# Fitting a nanobody to a strand and a helix on a YjbQ protein

An exposed strand edge offers backbone hydrogen bonds, but only to a partner that lines up with it. On the YjbQ family protein from Thermoprotei, such an edge lies beside a helix, with leucines between them, arginines on one side and acidic residues on the other. A binder has to reconcile backbone geometry, nonpolar packing and charges of both signs.

The target sequence is: MPLGLRLARLTLDSPGYTAEDLTPAVLGLIRRQRLTNGVVTLYAASPGTAVVLIEYEPELLKDLEELIASLGGRSPVVSEALLGKEASAPVVRGSLETGRFKNFVFIDLSRSPGEKEVVAVLEGVFEGG

The starting nanobody is: QVQLVESGGGLVQAGDSLRLSCAASGRNLRPLAMAWFRQAPGKEREFVAAIRGRKGNTYYADSVRGRFTISKDNAKNTVNLRMNSLKSEDTAIYYCAASHYSLDLDDISEDDFDYWGQGTQVTVSS

This is the structural model for those sequences.
Amino acid sequence: MPLGLRLARLTLDSPGYTAEDLTPAVLGLIRRQRLTNGVVTLYAASPGTAVVLIEYEPELLKDLEELIASLGGRSPVVSEALLGKEASAPVVRGSLETGRFKNFVFIDLSRSPGEKEVVAVLEGVFEGG
Amino acid sequence: QVQLVESGGGLVQAGDSLRLSCAASGRNLRPLAMAWFRQAPGKEREFVAAIRGRKGNTYYADSVRGRFTISKDNAKNTVNLRMNSLKSEDTAIYYCAASHYSLDLDDISEDDFDYWGQGTQVTVSS
Repeated sequence: MPLGLRLARLTLDSPGYTAEDLTPAVLGLIRRQRLTNGVVTLYAASPGTAVVLIEYEPELLKDLEELIASLGGRSPVVSEALLGKEASAPVVRGSLETGRFKNFVFIDLSRSPGEKEVVAVLEGVFEGG
Repeated sequence: QVQLVESGGGLVQAGDSLRLSCAASGRNLRPLAMAWFRQAPGKEREFVAAIRGRKGNTYYADSVRGRFTISKDNAKNTVNLRMNSLKSEDTAIYYCAASHYSLDLDDISEDDFDYWGQGTQVTVSS
């Protein structure tokens, strides 16, 4: 089976300074593109945003926010660099292998409401094409 | 914890018009994609109409193009479907769907939507 590449751009309407679980979107893309074995990568394309693999749990996300604020201060550029712009997880037999208690979490560190973009890259073997 | 509630369904005669509404409630939901799907008895659920993105680009199935109009009220987080010139073939349960994100893909898939309503029945008698 030849290796393929699929790209999709997700746009979110962020209120600013928020976190959003993108795991449902990733699962939807895996299903509609029929990715069977490979990797999914999300890249936070908008300034002041990041994507991390973490449990989508309020206390944990609050702890992360507090740590990032103490390290990056008032610099969204430094803070997004500390969190990271991308996260990846394998897909095995059509199943997303993020590990136990891990979700693709989009984090908007900006206080600028508006449209934010995430690029999804699917690489691997696609059933039927 | 987002709930979609459809309203406006009912029994009408062929040639009539009907307006469906779908309201989103729960968390601070700002959906960038909302759609209507329908399922007739004994058939698979099919796409009807969608509205995606900040600009509100609209998409329609060929079977309803020119007769149905989808619109969105961002202040109320509602989507409406005005159905004109109804036919018996439009009889179905109509489902509202939504997601927080909009995809840049050319087609509309059920897999693009995270939240689904319980549906509202539309019955068109001849």

All structures here are models, and all binding effects are computed from them rather than measured. Numbering is sequential along each chain and follows no antibody scheme.

At the start, the nanobody's third binding loop, CDR3, pairs its backbone with target Thr11 and Arg9 through Ser102 and Asp104. Its Tyr101 and Leu103 cover target Leu10, while Asp107, Asp111 and Asp112 meet the helix arginines. CDR1 and CDR2 reach toward target Asp13 and Glu115. Each step makes one or more replacements in the parent, the best design so far.

## Step 1: Gly53His

With Gly53His in CDR2, the modelled interface deteriorates sharply. The glycine only grazes target Glu115, and the histidine variant cannot be placed reliably. The loop may need glycine's small size or backbone freedom, though the contacts do not settle this.

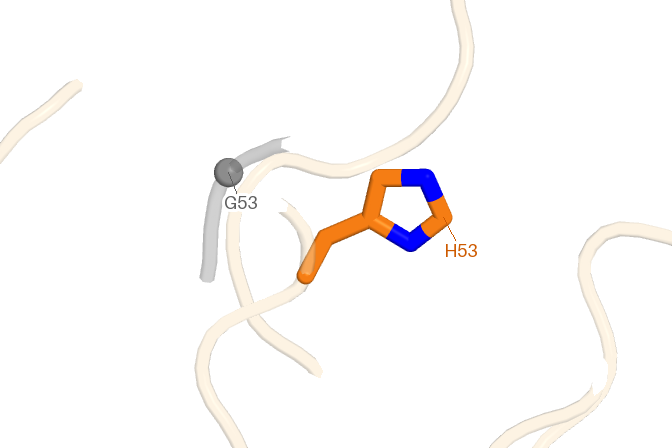
Gly53His, with the old side chain gray and the new one orange; target residues, blue in close-ups, are too distant to appear here. Each close-up shows one of several predicted models, with close polar atoms joined by dashes; the text goes by what most predictions agree on, which may be fewer bonds.

## Step 2: Ser109Gly

Ser109Gly in CDR3 is predicted to impair binding severely. The serine makes only marginal contact with target Arg32, yet without it no dependable binding geometry emerges. One possibility is that glycine loosens the stretch carrying the binder's aspartates.

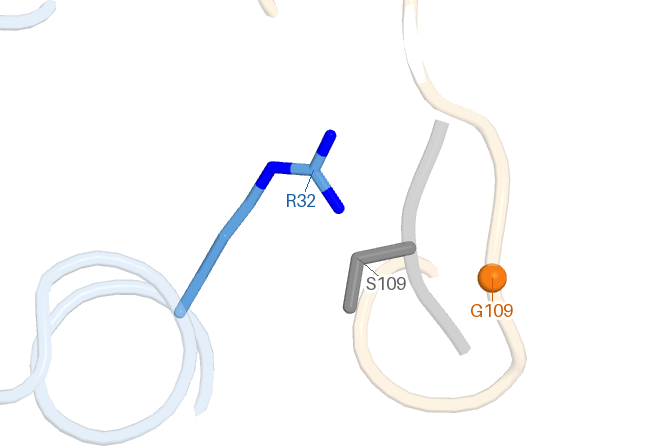
Ser109Gly beside target Arg32.

## Step 3: Leu105Pro

Leu105Pro in CDR3 is predicted to destabilize the complex greatly. Leucine rests against target Arg32, whereas the proline variant has no convincing placement. Proline restricts the backbone and lacks an amide hydrogen, so it may distort the adjacent strand pairing.

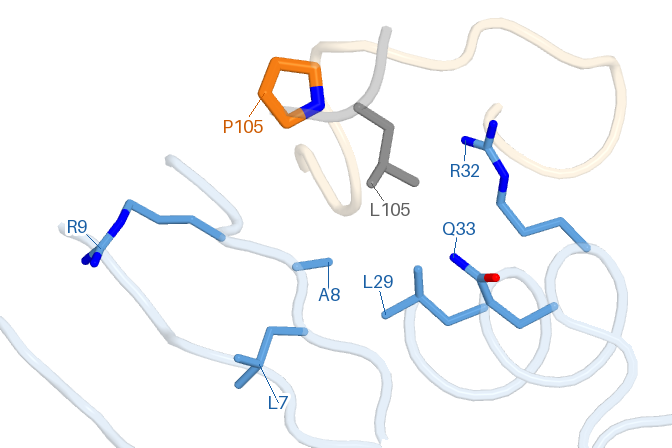
Leu105Pro overlaid on the parent's pose, near target residues including Ala8, Leu29 and Arg32.

## Step 4: Leu32Phe, Tyr101Val, Asp104Asn, Asp111Glu

Combining Leu32Phe in CDR1 with Tyr101Val, Asp104Asn and Asp111Glu in CDR3 gives a variant predicted to bind far more weakly. Phe32 adds contact with target Glu115, Val101 adds target Leu12, and Asn104 keeps the backbone pairing with target Arg9.

However, the longer Glu111 loses the salt bridge to target Arg31, and binder Arg30 lets go of target Asp13. These losses may outweigh the added packing, but no single replacement can be blamed.

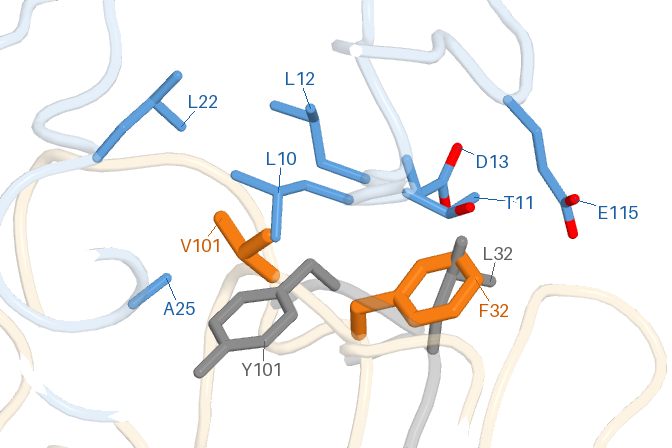
Tyr101Val and Leu32Phe among target residues including Leu10, Leu12, Ala25 and Glu115.

## Step 5: Gly53Thr, Tyr101Arg, Leu105Met, Asp114Gly

Gly53Thr, Tyr101Arg, Leu105Met and Asp114Gly together make the modelled interface deteriorate badly. The variant's position is too uncertain to assign contacts. Arginine brings a charge where Tyr101 covers nonpolar target Leu10 and Ala25, a plausible cost that cannot be separated from the other changes.

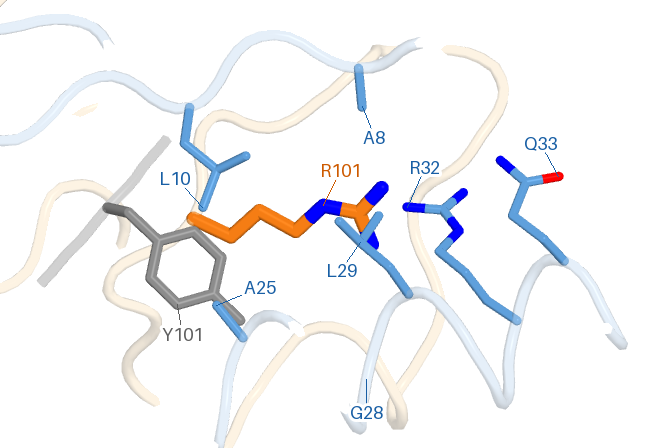
Tyr101Arg superimposed on the parent's pose, with target Leu10, Ala25, Leu29 and their neighbours.

## Step 6: Ser102Val

The Ser102Val variant is predicted to bind more weakly. Both residues make the same backbone hydrogen bond from CDR3 to target Thr11. Valine usually suits strands, and the contacts leave this result unexplained.

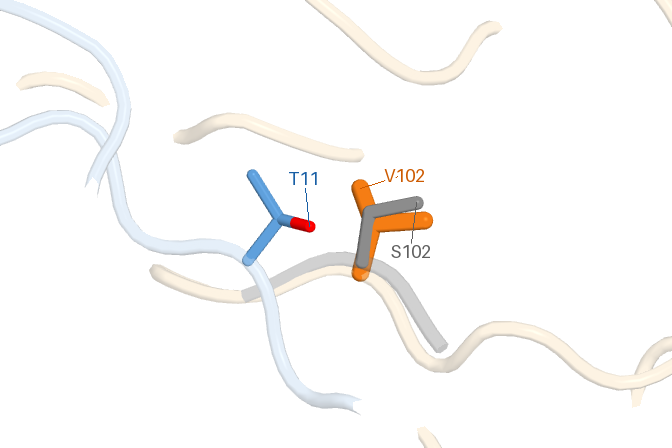
Ser102Val opposite target Thr11.

## Step 7: Arg30Glu, Leu32Tyr, Leu103Tyr, Asp114Gly

Arg30Glu, Leu32Tyr, Leu103Tyr and Asp114Gly are jointly predicted to destabilize the complex severely. No trustworthy arrangement is found. Glutamate in place of binder Arg30 could repel target Asp13, and tyrosine may fit less well than Leu103 against target Leu10 and Leu29. Neither effect is isolated here.

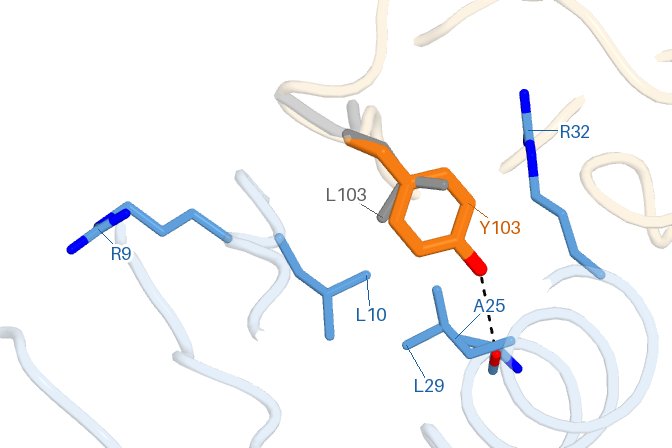
Leu103Tyr with target Arg9, Leu10, Ala25, Leu29 and Arg32.

## Step 8: Ser102Tyr

Ser102Tyr is predicted to impair binding. Tyrosine preserves the backbone bond to target Thr11 and adds packing against it. Elsewhere, binder Leu32 and Arg54 gain contacts, while Asp111 loses touch with target Gly28. Taken with the valine result, this suggests that a small polar side chain suits position 102.

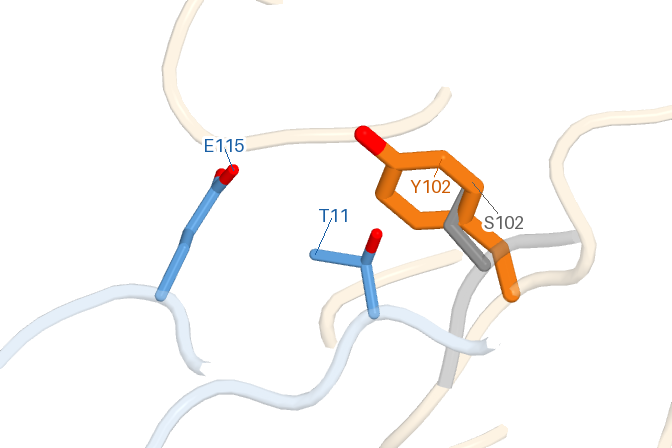
Ser102Tyr with target Thr11 and Glu115.

## Step 9: Asp114Thr

With Asp114Thr, late in CDR3, the modelled interface improves, and this variant becomes the parent. Aspartate merely brushes target Pro24 and Ala25, whereas threonine settles against Pro24. A neutral side chain with a methyl group probably suits this nonpolar end of the helix better than a carboxylate does.

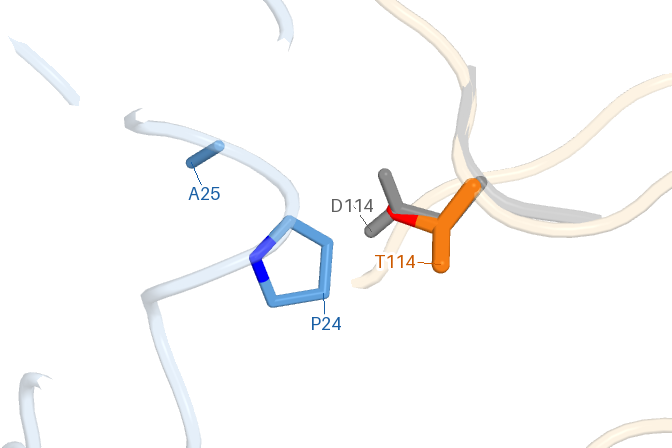
Asp114Thr next to target Pro24 and Ala25.

## Step 10: Tyr101Asn

Tyr101Asn leaves the nanobody predicted to bind much more weakly. The tyrosine lies across target Leu10 and Ala25, and with asparagine the complex has no well-defined arrangement. A short polar amide presumably cannot replace the ring's broad cover of this patch.

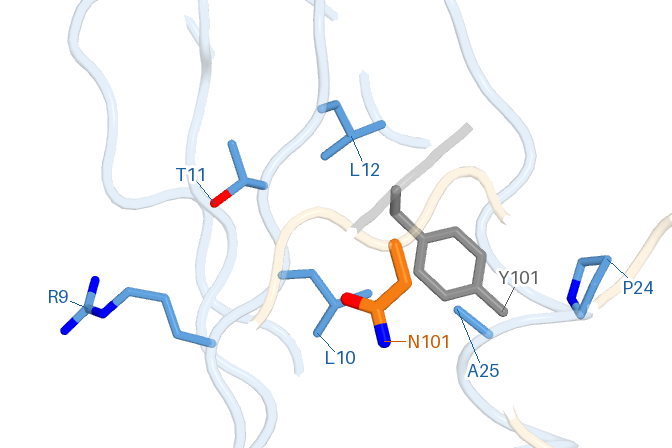
Tyr101Asn laid over the parent's pose, with target residues including Leu10, Leu12 and Ala25.

## Step 11: Leu32Asn, Arg54Tyr, Tyr101Trp, Asp111Gln

The set Leu32Asn, Arg54Tyr, Tyr101Trp and Asp111Gln is predicted to impair binding greatly. Trp101 extends its packing to target Pro24, while Asn32 retains only target Leu12.

Tyr54 gives up the arginine's salt bridge to target Asp13 and its backbone hydrogen bond to target Glu115. Neutral Gln111 loses the bridge to target Arg31, and binder Arg30 loses its own to Asp13. As in step 4, broken charge pairs are a likely contributor.

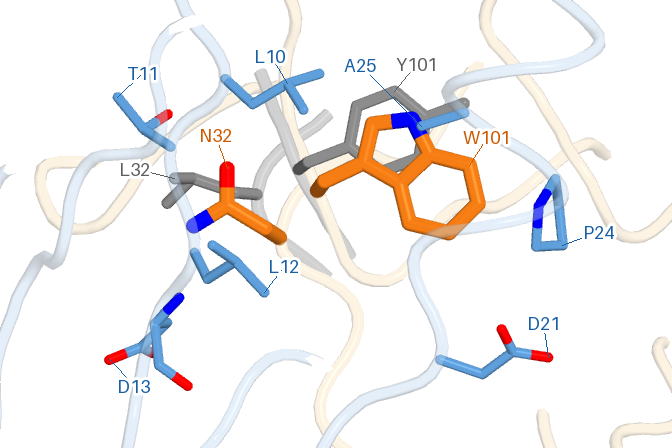
Tyr101Trp and Leu32Asn near target Leu10 through Asp13, Pro24 and Ala25.

## Step 12: Leu32Asn

Leu32Asn alone is predicted to stabilize the complex, and it is carried forward. In CDR1, leucine lies along target Thr11, Leu12 and Asp13. Asparagine keeps the Leu12 contact and forms a hydrogen bond to target Glu115, while binder His100 gains one to target Glu20.

An amide seems to suit this polar margin. The same replacement appears in step 11, which shows how a group of changes can conceal a useful one.

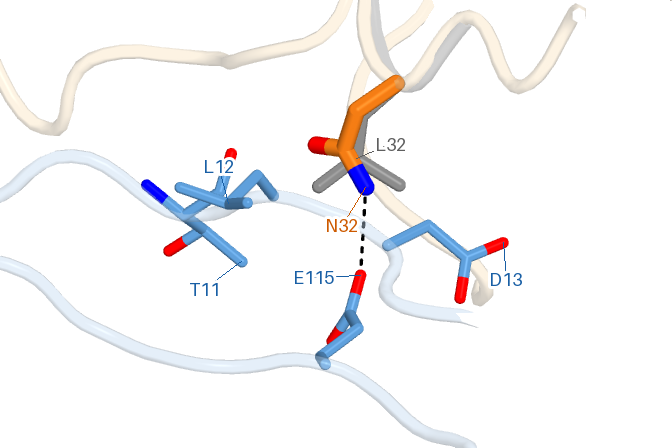
Leu32Asn with target Thr11, Leu12, Asp13 and Glu115.

## Step 13: Pro31Leu, Ser99Ala, His100Arg, Leu105Phe

With Pro31Leu in CDR1 and Ser99Ala, His100Arg and Leu105Phe in CDR3, the nanobody is predicted to bind more tightly. All four enter the parent. Arg100 makes a salt bridge to target Glu20 in place of histidine's hydrogen bond. Phe105 keeps leucine's contact with target Arg32 and also reaches Ala8 and Leu29.

Binder positions 31 and 99 have no consistent target contact before or after. Binder Arg30 gains target Ser14, and Asn32 trades its earlier contacts for a hydrogen bond to the target's Thr11 backbone. The charge pair and wider aromatic packing are plausible causes, but the credit belongs to the set.

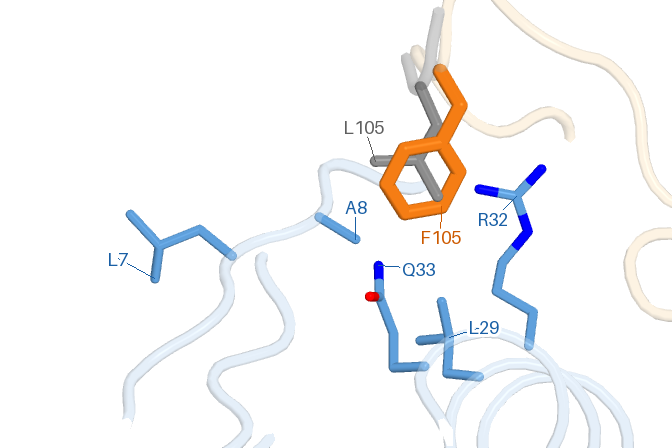
Leu105Phe among target Leu7, Ala8, Leu29, Arg32 and Gln33.

## Step 14: Arg54Gly

Arg54Gly in CDR2 leaves predicted binding essentially unchanged, so the parent stays. Glycine keeps the backbone hydrogen bond to target Glu115 but loses arginine's packing and its salt bridge to target Asp13. Binder Arg30 also loses its bridge to Asp13, and Asn32 switches from target Thr11 to Glu115. Either these charge pairs contribute little, or the rearrangement compensates.

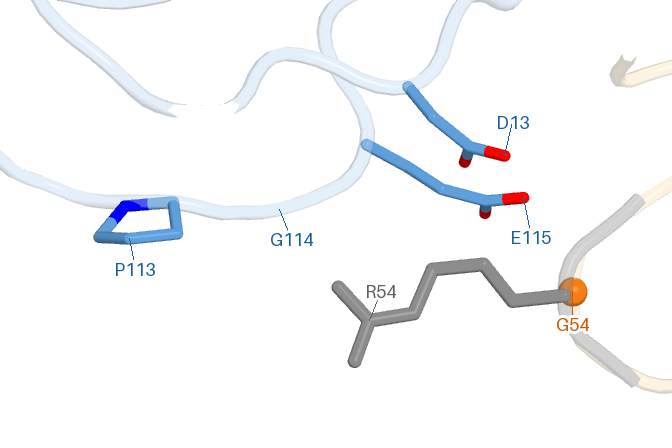
Arg54Gly with target Asp13, Pro113, Gly114 and Glu115.

## Step 15: Asn32Tyr, Lys55Arg, Asn57Arg, Leu103Tyr

After Asn32Tyr, Lys55Arg, Asn57Arg and Leu103Tyr, the modelled interface deteriorates steeply. Tyr32 loses the hydrogen bond to target Thr11, and CDR2 positions 55 and 57 still make no lasting contact. Tyr103 keeps target Leu10 and Leu29 and adds a hydrogen bond to the Ala25 backbone.

Binder Arg30 loses its salt bridge to target Asp13 and its contacts with Ser14 and Pro15, as binder Leu31 moves against Asp13 and Pro15. The bulky tyrosines may displace the loops, although neither is tested alone.

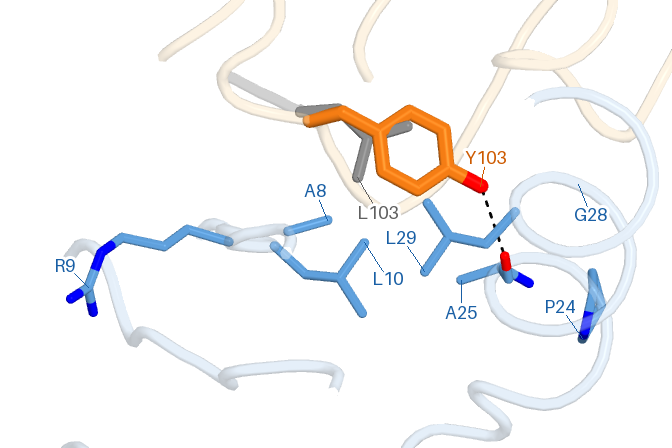
Leu103Tyr among target residues including Leu10, Ala25 and Leu29.

## The resulting design

The best design overall comes from step 13 and is predicted to bind far more tightly than the start. It carries Pro31Leu, Leu32Asn, Ser99Ala, His100Arg, Leu105Phe and Asp114Thr.

Its sequence is: QVQLVESGGGLVQAGDSLRLSCAASGRNLRLNAMAWFRQAPGKEREFVAAIRGRKGNTYYADSVRGRFTISKDNAKNTVNLRMNSLKSEDTAIYYCAAARYSLDFDDISEDDFTYWGQGTQVTVSS

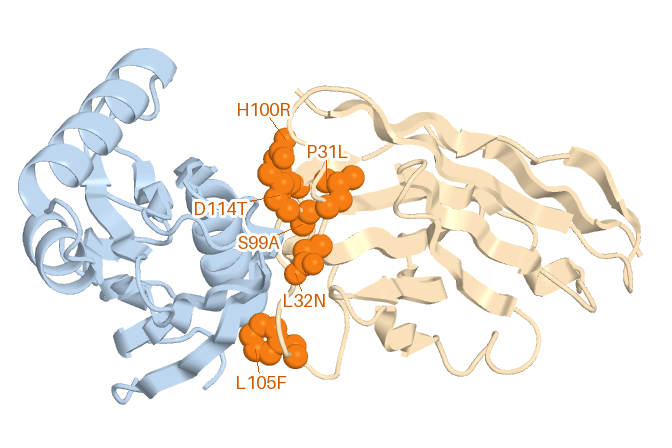
The final complex, with the target pale blue, the binder pale orange and side chains that differ from the start as orange spheres.

## What this target wants

The predictions favor a CDR3 that pairs with the target strand through binder positions 102 and 104, with a small serine at 102. Around that pairing, binder Tyr101, Leu103 and Phe105 cover the nonpolar surface formed by target Ala8, Leu10, Ala25 and Leu29. Threonine at binder position 114 suits target Pro24, and asparagine at binder position 32 supplies a hydrogen bond at the polar margin.

The favored designs also match charges. Binder aspartates 107, 111 and 112 face target Arg31 and Arg32, while binder Arg30 and Arg100 face target Asp13 and Glu20. The side chain of binder Arg54 appears dispensable.

Single replacements in the binder argue against histidine at 53, asparagine at 101, valine or tyrosine at 102, proline at 105 and glycine at 109. Aromatics at 32, tyrosine at 103 and substitutes for Asp111 are disfavored only in combinations, so those cautions are less certain.